# Editing a helical minibinder against a Paenibacillus BC1872 family protein

The target was a BC1872 family protein from Paenibacillus, or possibly one domain of it.

Target sequence: MNRDEVIAKWNSMKPPERDIWVATAVMGYKADRIRPGMIINSKGYSTSPAMYSTDIGAAWEVSQKYPIMKLTRTKIFEISPAEYICTFWNDADSGPIEVPATTAQEAVCLAALIAVLTQGEGIEHEQ

Starting binder, 79 residues: SLMRILQLMIQIQKNKDDLLVTKIFKVAAQIRLASGKGLSGADKQELRDKIKRYKARIVRLEAKIAALEKELAEEEAKQ

A model of the two together, with the target as the first chain:
């Protein structure tokens, strides 16, 4: 998927769908095939995913997968209409993944999804 | 305009941040390559290829920053 496709899919989702997507695509959990909306946790139990997209503590867990993160908050609209901007840098040489969002947890989660789901798009990245 | 000046300042800083991070990744890769611990020949070649790409990226970022700084100076002169 490219960045625009990831964003479009994310925007079409409600928070529970976003949390499953983060849990499976970023955090490596498997979806429970029997109970829709559940994942299989590290102990092998079927459970709800963490509320990554709505809870900053859960999103913080996601952020720890990346060696360098910058999170900027501004209420100065002329700088950014989105209050939060998350930037990840990865060991891959793809350059930064920068994502604006209304909340910090959304910015983190979407940036993580983009970082994971766009890895196959090419080696050279022009900003 | 003042808004254009603000946007250029923001872009310059974003590229400076990326330049610093890219330099850090390059040095970290150089240190790991020099240590040699647990690295196969293929691992060493991958690190050499990464270092080459980081060096190229540094050159591109330095050029982009210089171009943006020139644009900023030109826009400031209009004020």
């Amino acid at each position: 998927m490219n960045r625009d496709e990831v964003i479009a899919k994310w925007n079409s989702m409600k928070p529970p769908e976003r949390d499953i997507w983060v849990a499976t695509a970023v955090m490596g959990y498997k979806a429970d095939r029997i109970r829709p909306g559940m994942i299989i946790n590290s102990k092998g139990y079927s459970t709800s995913p963490a509320m990554y997209s709505t809870d900053i503590g859960a999103a913080w867990e996601v952020s720890q997968k990346y060696p360098i993160m910058k999170l900027t908050r501004t209420k100065i609209f002329e700088i950014s209409p989105a209050e939060y901007i998350c930037t990840f840098w990865n060991d891959a040489d793809s350059g930064p993944i920068e994502v604006p969002a209304t909340t910090a947890q959304e910015a983190v989660c979407l940036a993580a999804l983009i970082a994971v789901l766009t890895q196959g798009e090419g080696i050279e990245h022009e900003q | 305009s003042l808004m254009r000046i603000l946007q250029l300042m923001i872009q310059i800083q974003k590229n400076k941040d990326d330049l610093l991070v890219t330099k850090i990744f390059k040095v970290a890769a150089q240190i790991r390559l020099a240590s040699g611990k647990g690295l196969s020949g293929a691992d060493k070649q991958e690190l050499r290829d990464k270092i080459k790409r980081y060096k190229a990226r540094i050159v591109r970022l330095e050029a982009k920053i210089a171009a943006l700084e020139k644009e900023l100076a030109e826009e400031e002169a209009k004020q």

The site on the target comprised strand residues Ile68, Lys70, Trp89 and Glu98, loop residues at Pro67 and from Asn90 to Pro96, and helical residues Glu78 and Ile79.

Structures and outcomes were computed rather than measured, each effect coming from a comparison of predicted interfaces. Every round edited the best design so far, called the reference. Below, residues belong to the binder unless labelled as the target's.

## Round 1: p.Arg53Ile

Arg53, on helix 2, lay against target Asp93 and formed a salt bridge with it. The binder was altered by p.Arg53Ile, and its predicted grip was thereby loosened. No reliable pose emerged, plausibly because isoleucine could not pair with the carboxylate.

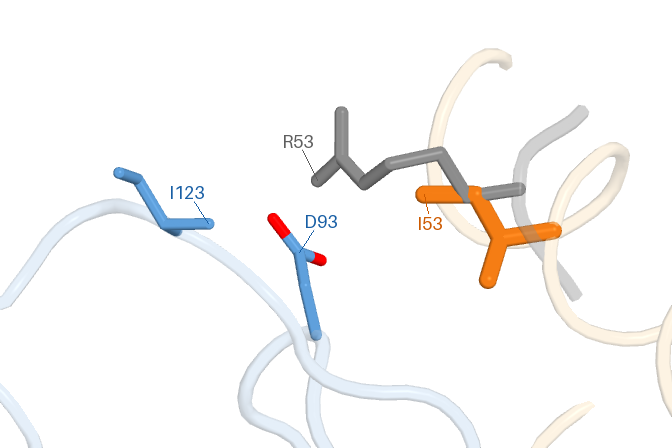
The p.Arg53Ile edit, with the old side chain gray, the new one orange, and target Asp93 and Ile123 blue. Throughout, dashed lines are the polar contacts of just the one model drawn; the discussion ignores those that don't recur across predictions.

## Round 2: p.Arg57Lys

Arg57, on helix 2, grazed target Gly95 and Pro96. The predicted effect of p.Arg57Lys on binding, judged against the reference, was an improvement, and the edit was kept. Lys57 hydrogen-bonded to the backbone of target Ala92, although Arg53 lost its packing against target Asp93. The slimmer lysine may have fitted this loop more readily.

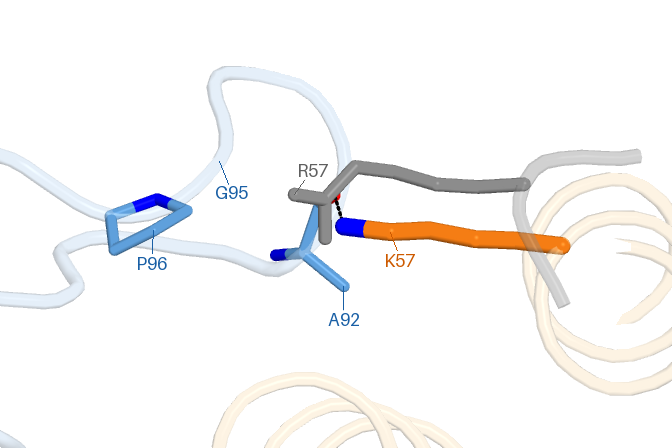
p.Arg57Lys beside target Ala92, Gly95 and Pro96.

## Round 3: p.Lys14His + p.Val21Asp

On helix 1, Lys14 formed a salt bridge with target Glu98, and Val21 rested on target Ile68 and Trp89. In terms of predicted binding, p.Lys14His + p.Val21Asp was a large step backward. The binder could not be placed confidently; a lost charge pair and a carboxylate facing nonpolar groups may both have contributed.

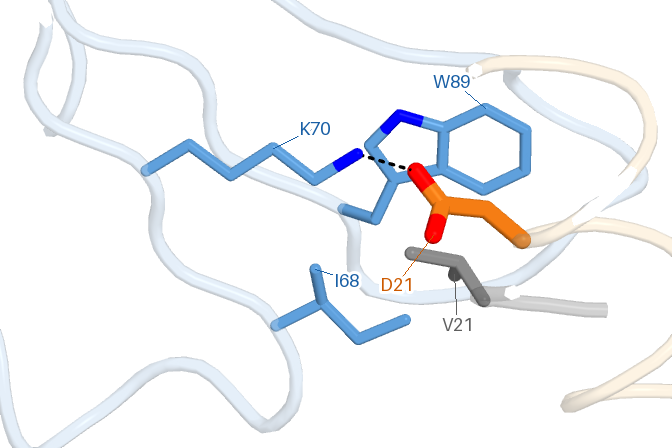
p.Val21Asp with target Ile68, Lys70 and Trp89.

## Round 4: p.Lys14Asn + p.Asp18Val

Lys14 paired with target Glu98, while Asp18, one turn along, hydrogen-bonded to target Trp89 and touched target Pro96. As modelled, p.Lys14Asn + p.Asp18Val was a loss for binding. Asn14 only brushed target Lys70, and Val18 scarcely reached target Trp89. Either missing polar interaction could have been responsible.

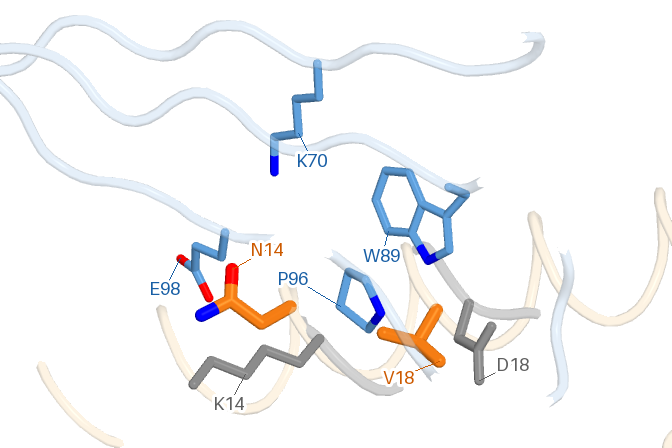
p.Lys14Asn + p.Asp18Val with target Lys70, Trp89, Pro96 and Glu98.

## Round 5: p.Lys14Arg + p.Lys57Arg

Lys14 and Lys57 engaged target Glu98 and Ala92, respectively. With p.Lys14Arg + p.Lys57Arg, the binder's predicted grip was greatly loosened, and no dependable pose remained. Both charges were conserved, suggesting that shape mattered, though undoing round 2 may explain part of the loss.

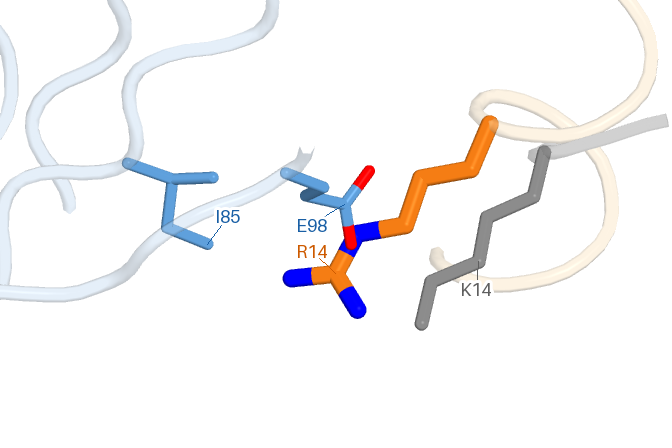
p.Lys14Arg near target Ile85 and Glu98.

## Round 6: p.Val21Gly

Val21 sat against target Ile68 and Trp89. The effect of p.Val21Gly on computed binding was a reduction. Gly21 hardly met target Trp89, and Asp18 lost its hydrogen bond to that residue. Removing the side chain entirely probably left the ring poorly covered and the helix more flexible.

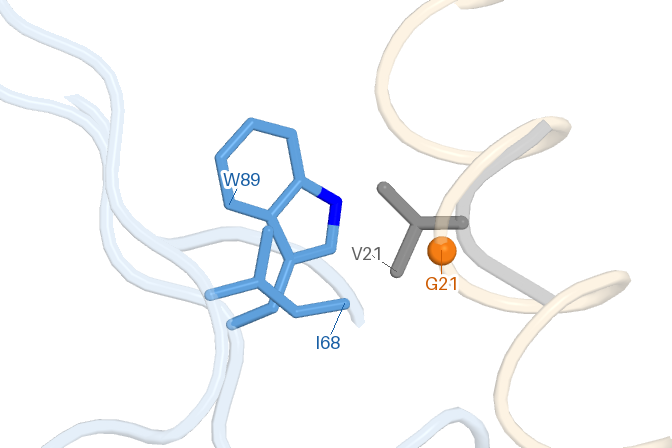
p.Val21Gly with target Ile68 and Trp89.

## Round 7: p.Ala42Ser + p.Lys57Arg

On helix 2, Ala42 had no lasting target contact, whereas Lys57 bonded to the backbone of target Ala92. For predicted binding, p.Ala42Ser + p.Lys57Arg was a step backward from the reference. Ser42 gained no partner and Arg57 kept the hydrogen bond, while Tyr54 traded packing on target Asp93 for a hydrogen bond to target Asp91. The backbone bond alone therefore seemed insufficient to explain lysine's earlier advantage.

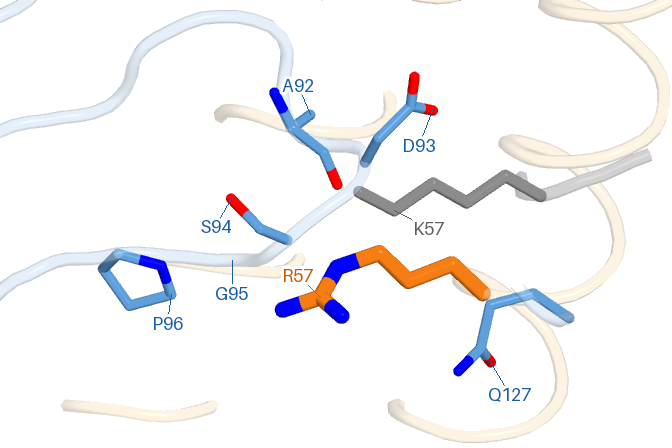
p.Lys57Arg beside the target loop from Ala92 to Pro96.

## Round 8: p.Asp17Val

Asp17, on helix 1, formed a salt bridge with target Lys70 and leaned on target Trp89. By prediction, p.Asp17Val was a loss for binding. Val17 preserved only the tryptophan contact, and Asp18 left target Pro96. Nonpolar packing apparently could not replace the charge pair.

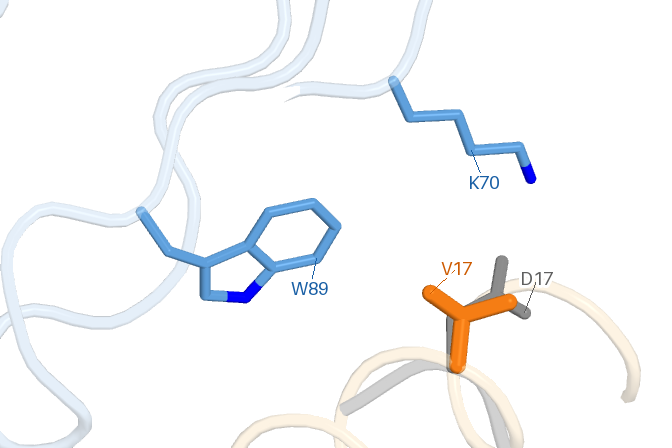
p.Asp17Val with target Lys70 and Trp89.

## Round 9: p.Lys14Leu + p.Phe25Leu

Lys14 paired with target Glu98, and Phe25, also on helix 1, covered target Pro67, Ile68 and Asn90 to Ala92. The binder was altered by p.Lys14Leu + p.Phe25Leu, and its modelled grip slackened sharply. The pose shifted: Leu14 touched target Glu98 without a salt bridge, and Leu25 reached only target Ile68, Asp91 and Ala92. Lost charge and reduced coverage were both plausible causes.

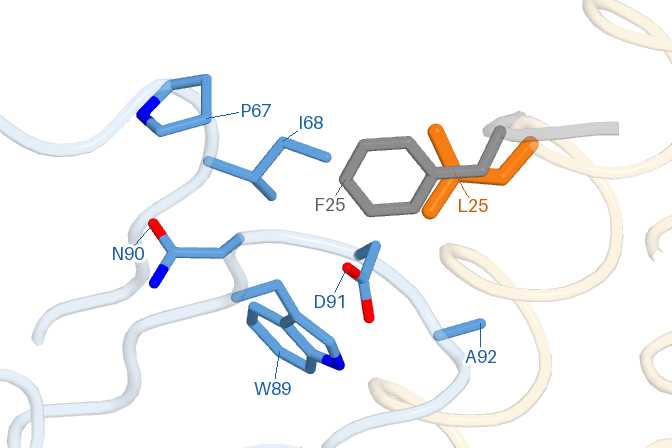
p.Phe25Leu with target Pro67, Ile68 and Trp89 to Ala92.

## Round 10: p.Val21Glu + p.Phe25Ile

Val21 and Phe25 shared target Ile68, the former also meeting target Trp89 and the latter the adjoining loop. The predicted effect of p.Val21Glu + p.Phe25Ile on binding was a large reduction. No trustworthy pose was found, perhaps because a charge entered the nonpolar patch as the aromatic ring left it.

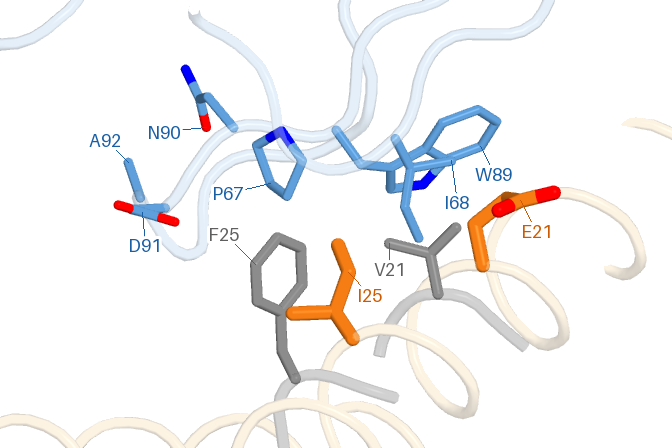
p.Val21Glu + p.Phe25Ile with target Pro67, Ile68 and Trp89 to Ala92.

## Round 11: p.Phe25Trp + p.Lys57Arg

Phe25 spanned target Pro67, Ile68 and the loop that Lys57 bonded to. In terms of expected binding, p.Phe25Trp + p.Lys57Arg fell far behind the reference. Trp25 gained target Trp89 but lost target Asn90, Arg57 merely skimmed the loop, and Thr22 left target Ala92. The larger ring may have disturbed the fit, but its effect was not isolated.

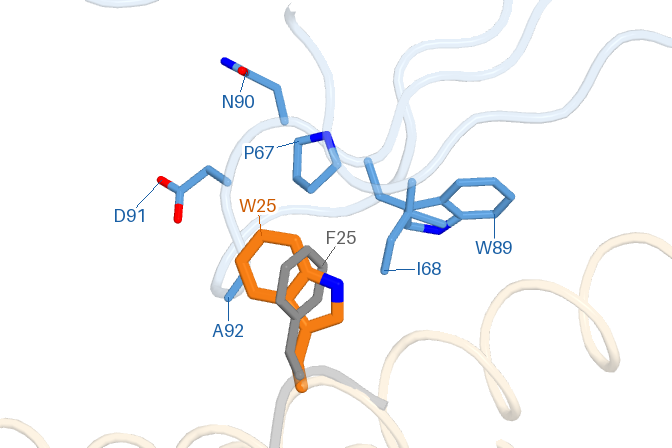
p.Phe25Trp with target Pro67, Ile68 and Trp89 to Ala92.

## Round 12: p.Asp18Tyr

Asp18 hydrogen-bonded to target Trp89 and lay against target Pro96. As computed, p.Asp18Tyr was a loss for binding. Tyr18 contacted target Trp89, Gly95 and Pro96 and bonded to the backbone of target Ala92. These additions seemingly did not compensate for losing the carboxylate's bond to the tryptophan.

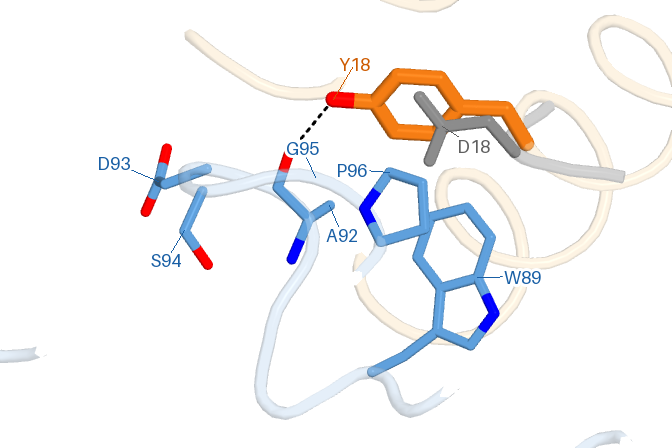
p.Asp18Tyr with target Trp89 and Ala92 to Pro96.

## Round 13: p.Val21Lys

Val21 faced target Ile68 and Trp89. Once p.Val21Lys was introduced, the binder's predicted grip was loosened. Lys21 retained both partners, so the contacts did not explain the result; accommodating a long, charged side chain there may have been costly.

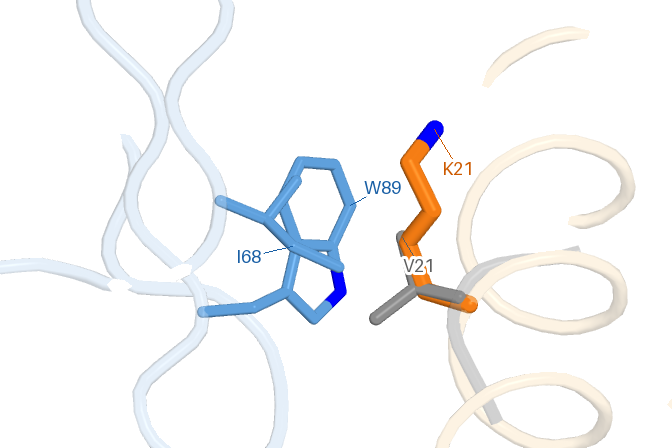
p.Val21Lys with target Ile68 and Trp89.

## Round 14: p.Ile24Leu + p.Lys64Arg

Ile24, on helix 1, grazed target Ile68, while Lys64, on helix 2, had no persistent target partner. The predicted effect of p.Ile24Leu + p.Lys64Arg on binding was an improvement, and both edits were carried forward. Neither new residue touched the target steadily. Tyr54 left target Asp93, but contacts seen in the starting design returned: Met3 and Leu6 with target Glu78, and Ile10 with target Ile79. The benefit was presumably indirect and could not be assigned to either edit.

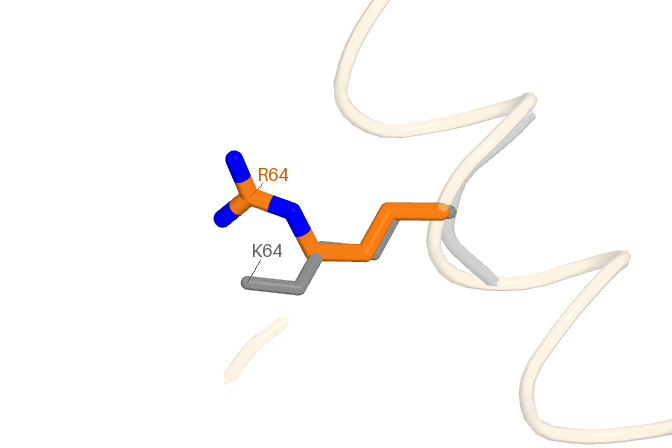
p.Lys64Arg, with the old binder laid onto the new pose and no target residue near enough to draw.

## Round 15: p.Lys14Asn + p.Tyr54Met

Lys14 paired with target Glu98, and Tyr54, on helix 2, rested on target Ala92. In terms of modelled binding, p.Lys14Asn + p.Tyr54Met was a large step backward. Met54 kept its contact, whereas Asn14 only brushed target Lys70 and Glu98. The missing salt bridge was a likely contributor, though losing the aromatic ring may also have mattered.

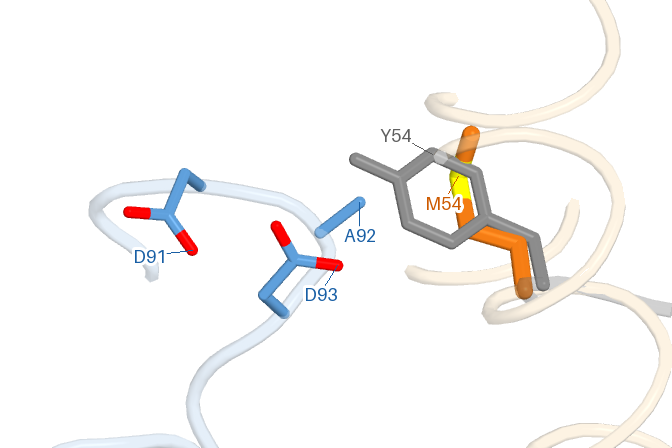
p.Tyr54Met beside target Asp91, Ala92 and Asp93.

## Round 16: p.Val21Ala + p.Ala34Asn

Val21 contacted target Ile68 and Trp89; Ala34, further along helix 1, made no stable target contact. As predicted, binding gained from p.Val21Ala + p.Ala34Asn, and both edits were kept. Ala21 still met target Trp89, Leu24 now reached target Ile68, and Asp17 added packing against target Lys70, while Asn34 found no target partner. Alanine, small and helix-favoring, may have allowed a closer fit, although neither edit was tested alone.

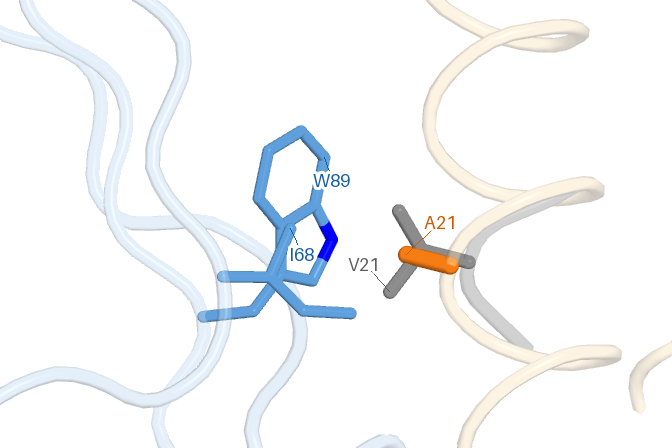
p.Val21Ala with target Ile68 and Trp89.

## Round 17: p.Asp18Thr + p.Phe25Ser

Asp18 bonded to target Trp89, and Phe25 covered target Pro67, Ile68 and Trp89 to Ala92. The binder was altered by p.Asp18Thr + p.Phe25Ser, and its predicted grip was greatly weakened. Its placement became uncertain, probably because two small hydroxyl-bearing residues could not replace a carboxylate and a broad ring.

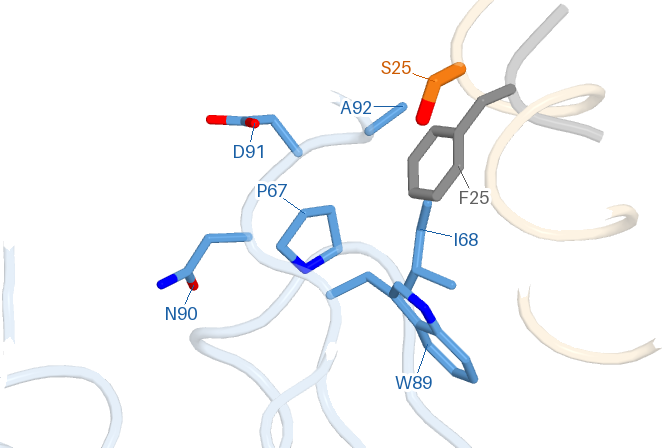
p.Phe25Ser with target Pro67, Ile68 and Trp89 to Ala92.

## The resulting design and the target's preferences

The best design carried p.Val21Ala + p.Ile24Leu + p.Ala34Asn + p.Arg57Lys + p.Lys64Arg. It was predicted to bind far better than the starting design, through a confidently modelled interface.

Final sequence: SLMRILQLMIQIQKNKDDLLATKLFKVAAQIRLNSGKGLSGADKQELRDKIKRYKAKIVRLEARIAALEKELAEEEAKQ

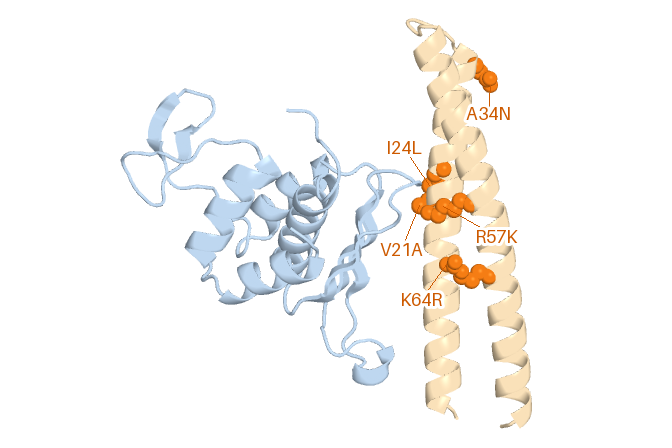
The final complex, with the target pale blue, the binder pale orange and side chains that differ from the start as orange spheres.

The predictions favored a nonpolar center on target Ile68 and Trp89, supplied by an aromatic Phe25, a small Ala21 and the neighboring Leu24. Around it they favored complementary charges: Lys14 with target Glu98, Asp17 with target Lys70, and Arg53 with target Asp93. Hydrogen bonds joined Asp18 to target Trp89 and Lys57 to the backbone of target Ala92, on which Thr22 and Tyr54 also rested. The nonpolar Met3, Leu6 and Ile10 extended the interface over target Glu78 and Ile79.

Single edits argued against glycine or lysine at binder position 21, valine at 17, tyrosine at 18 and isoleucine at 53, and for lysine over arginine at 57. Acidic residues at 21 and every tested replacement of Lys14 or Phe25 were also disfavored, although those predictions came only from paired edits.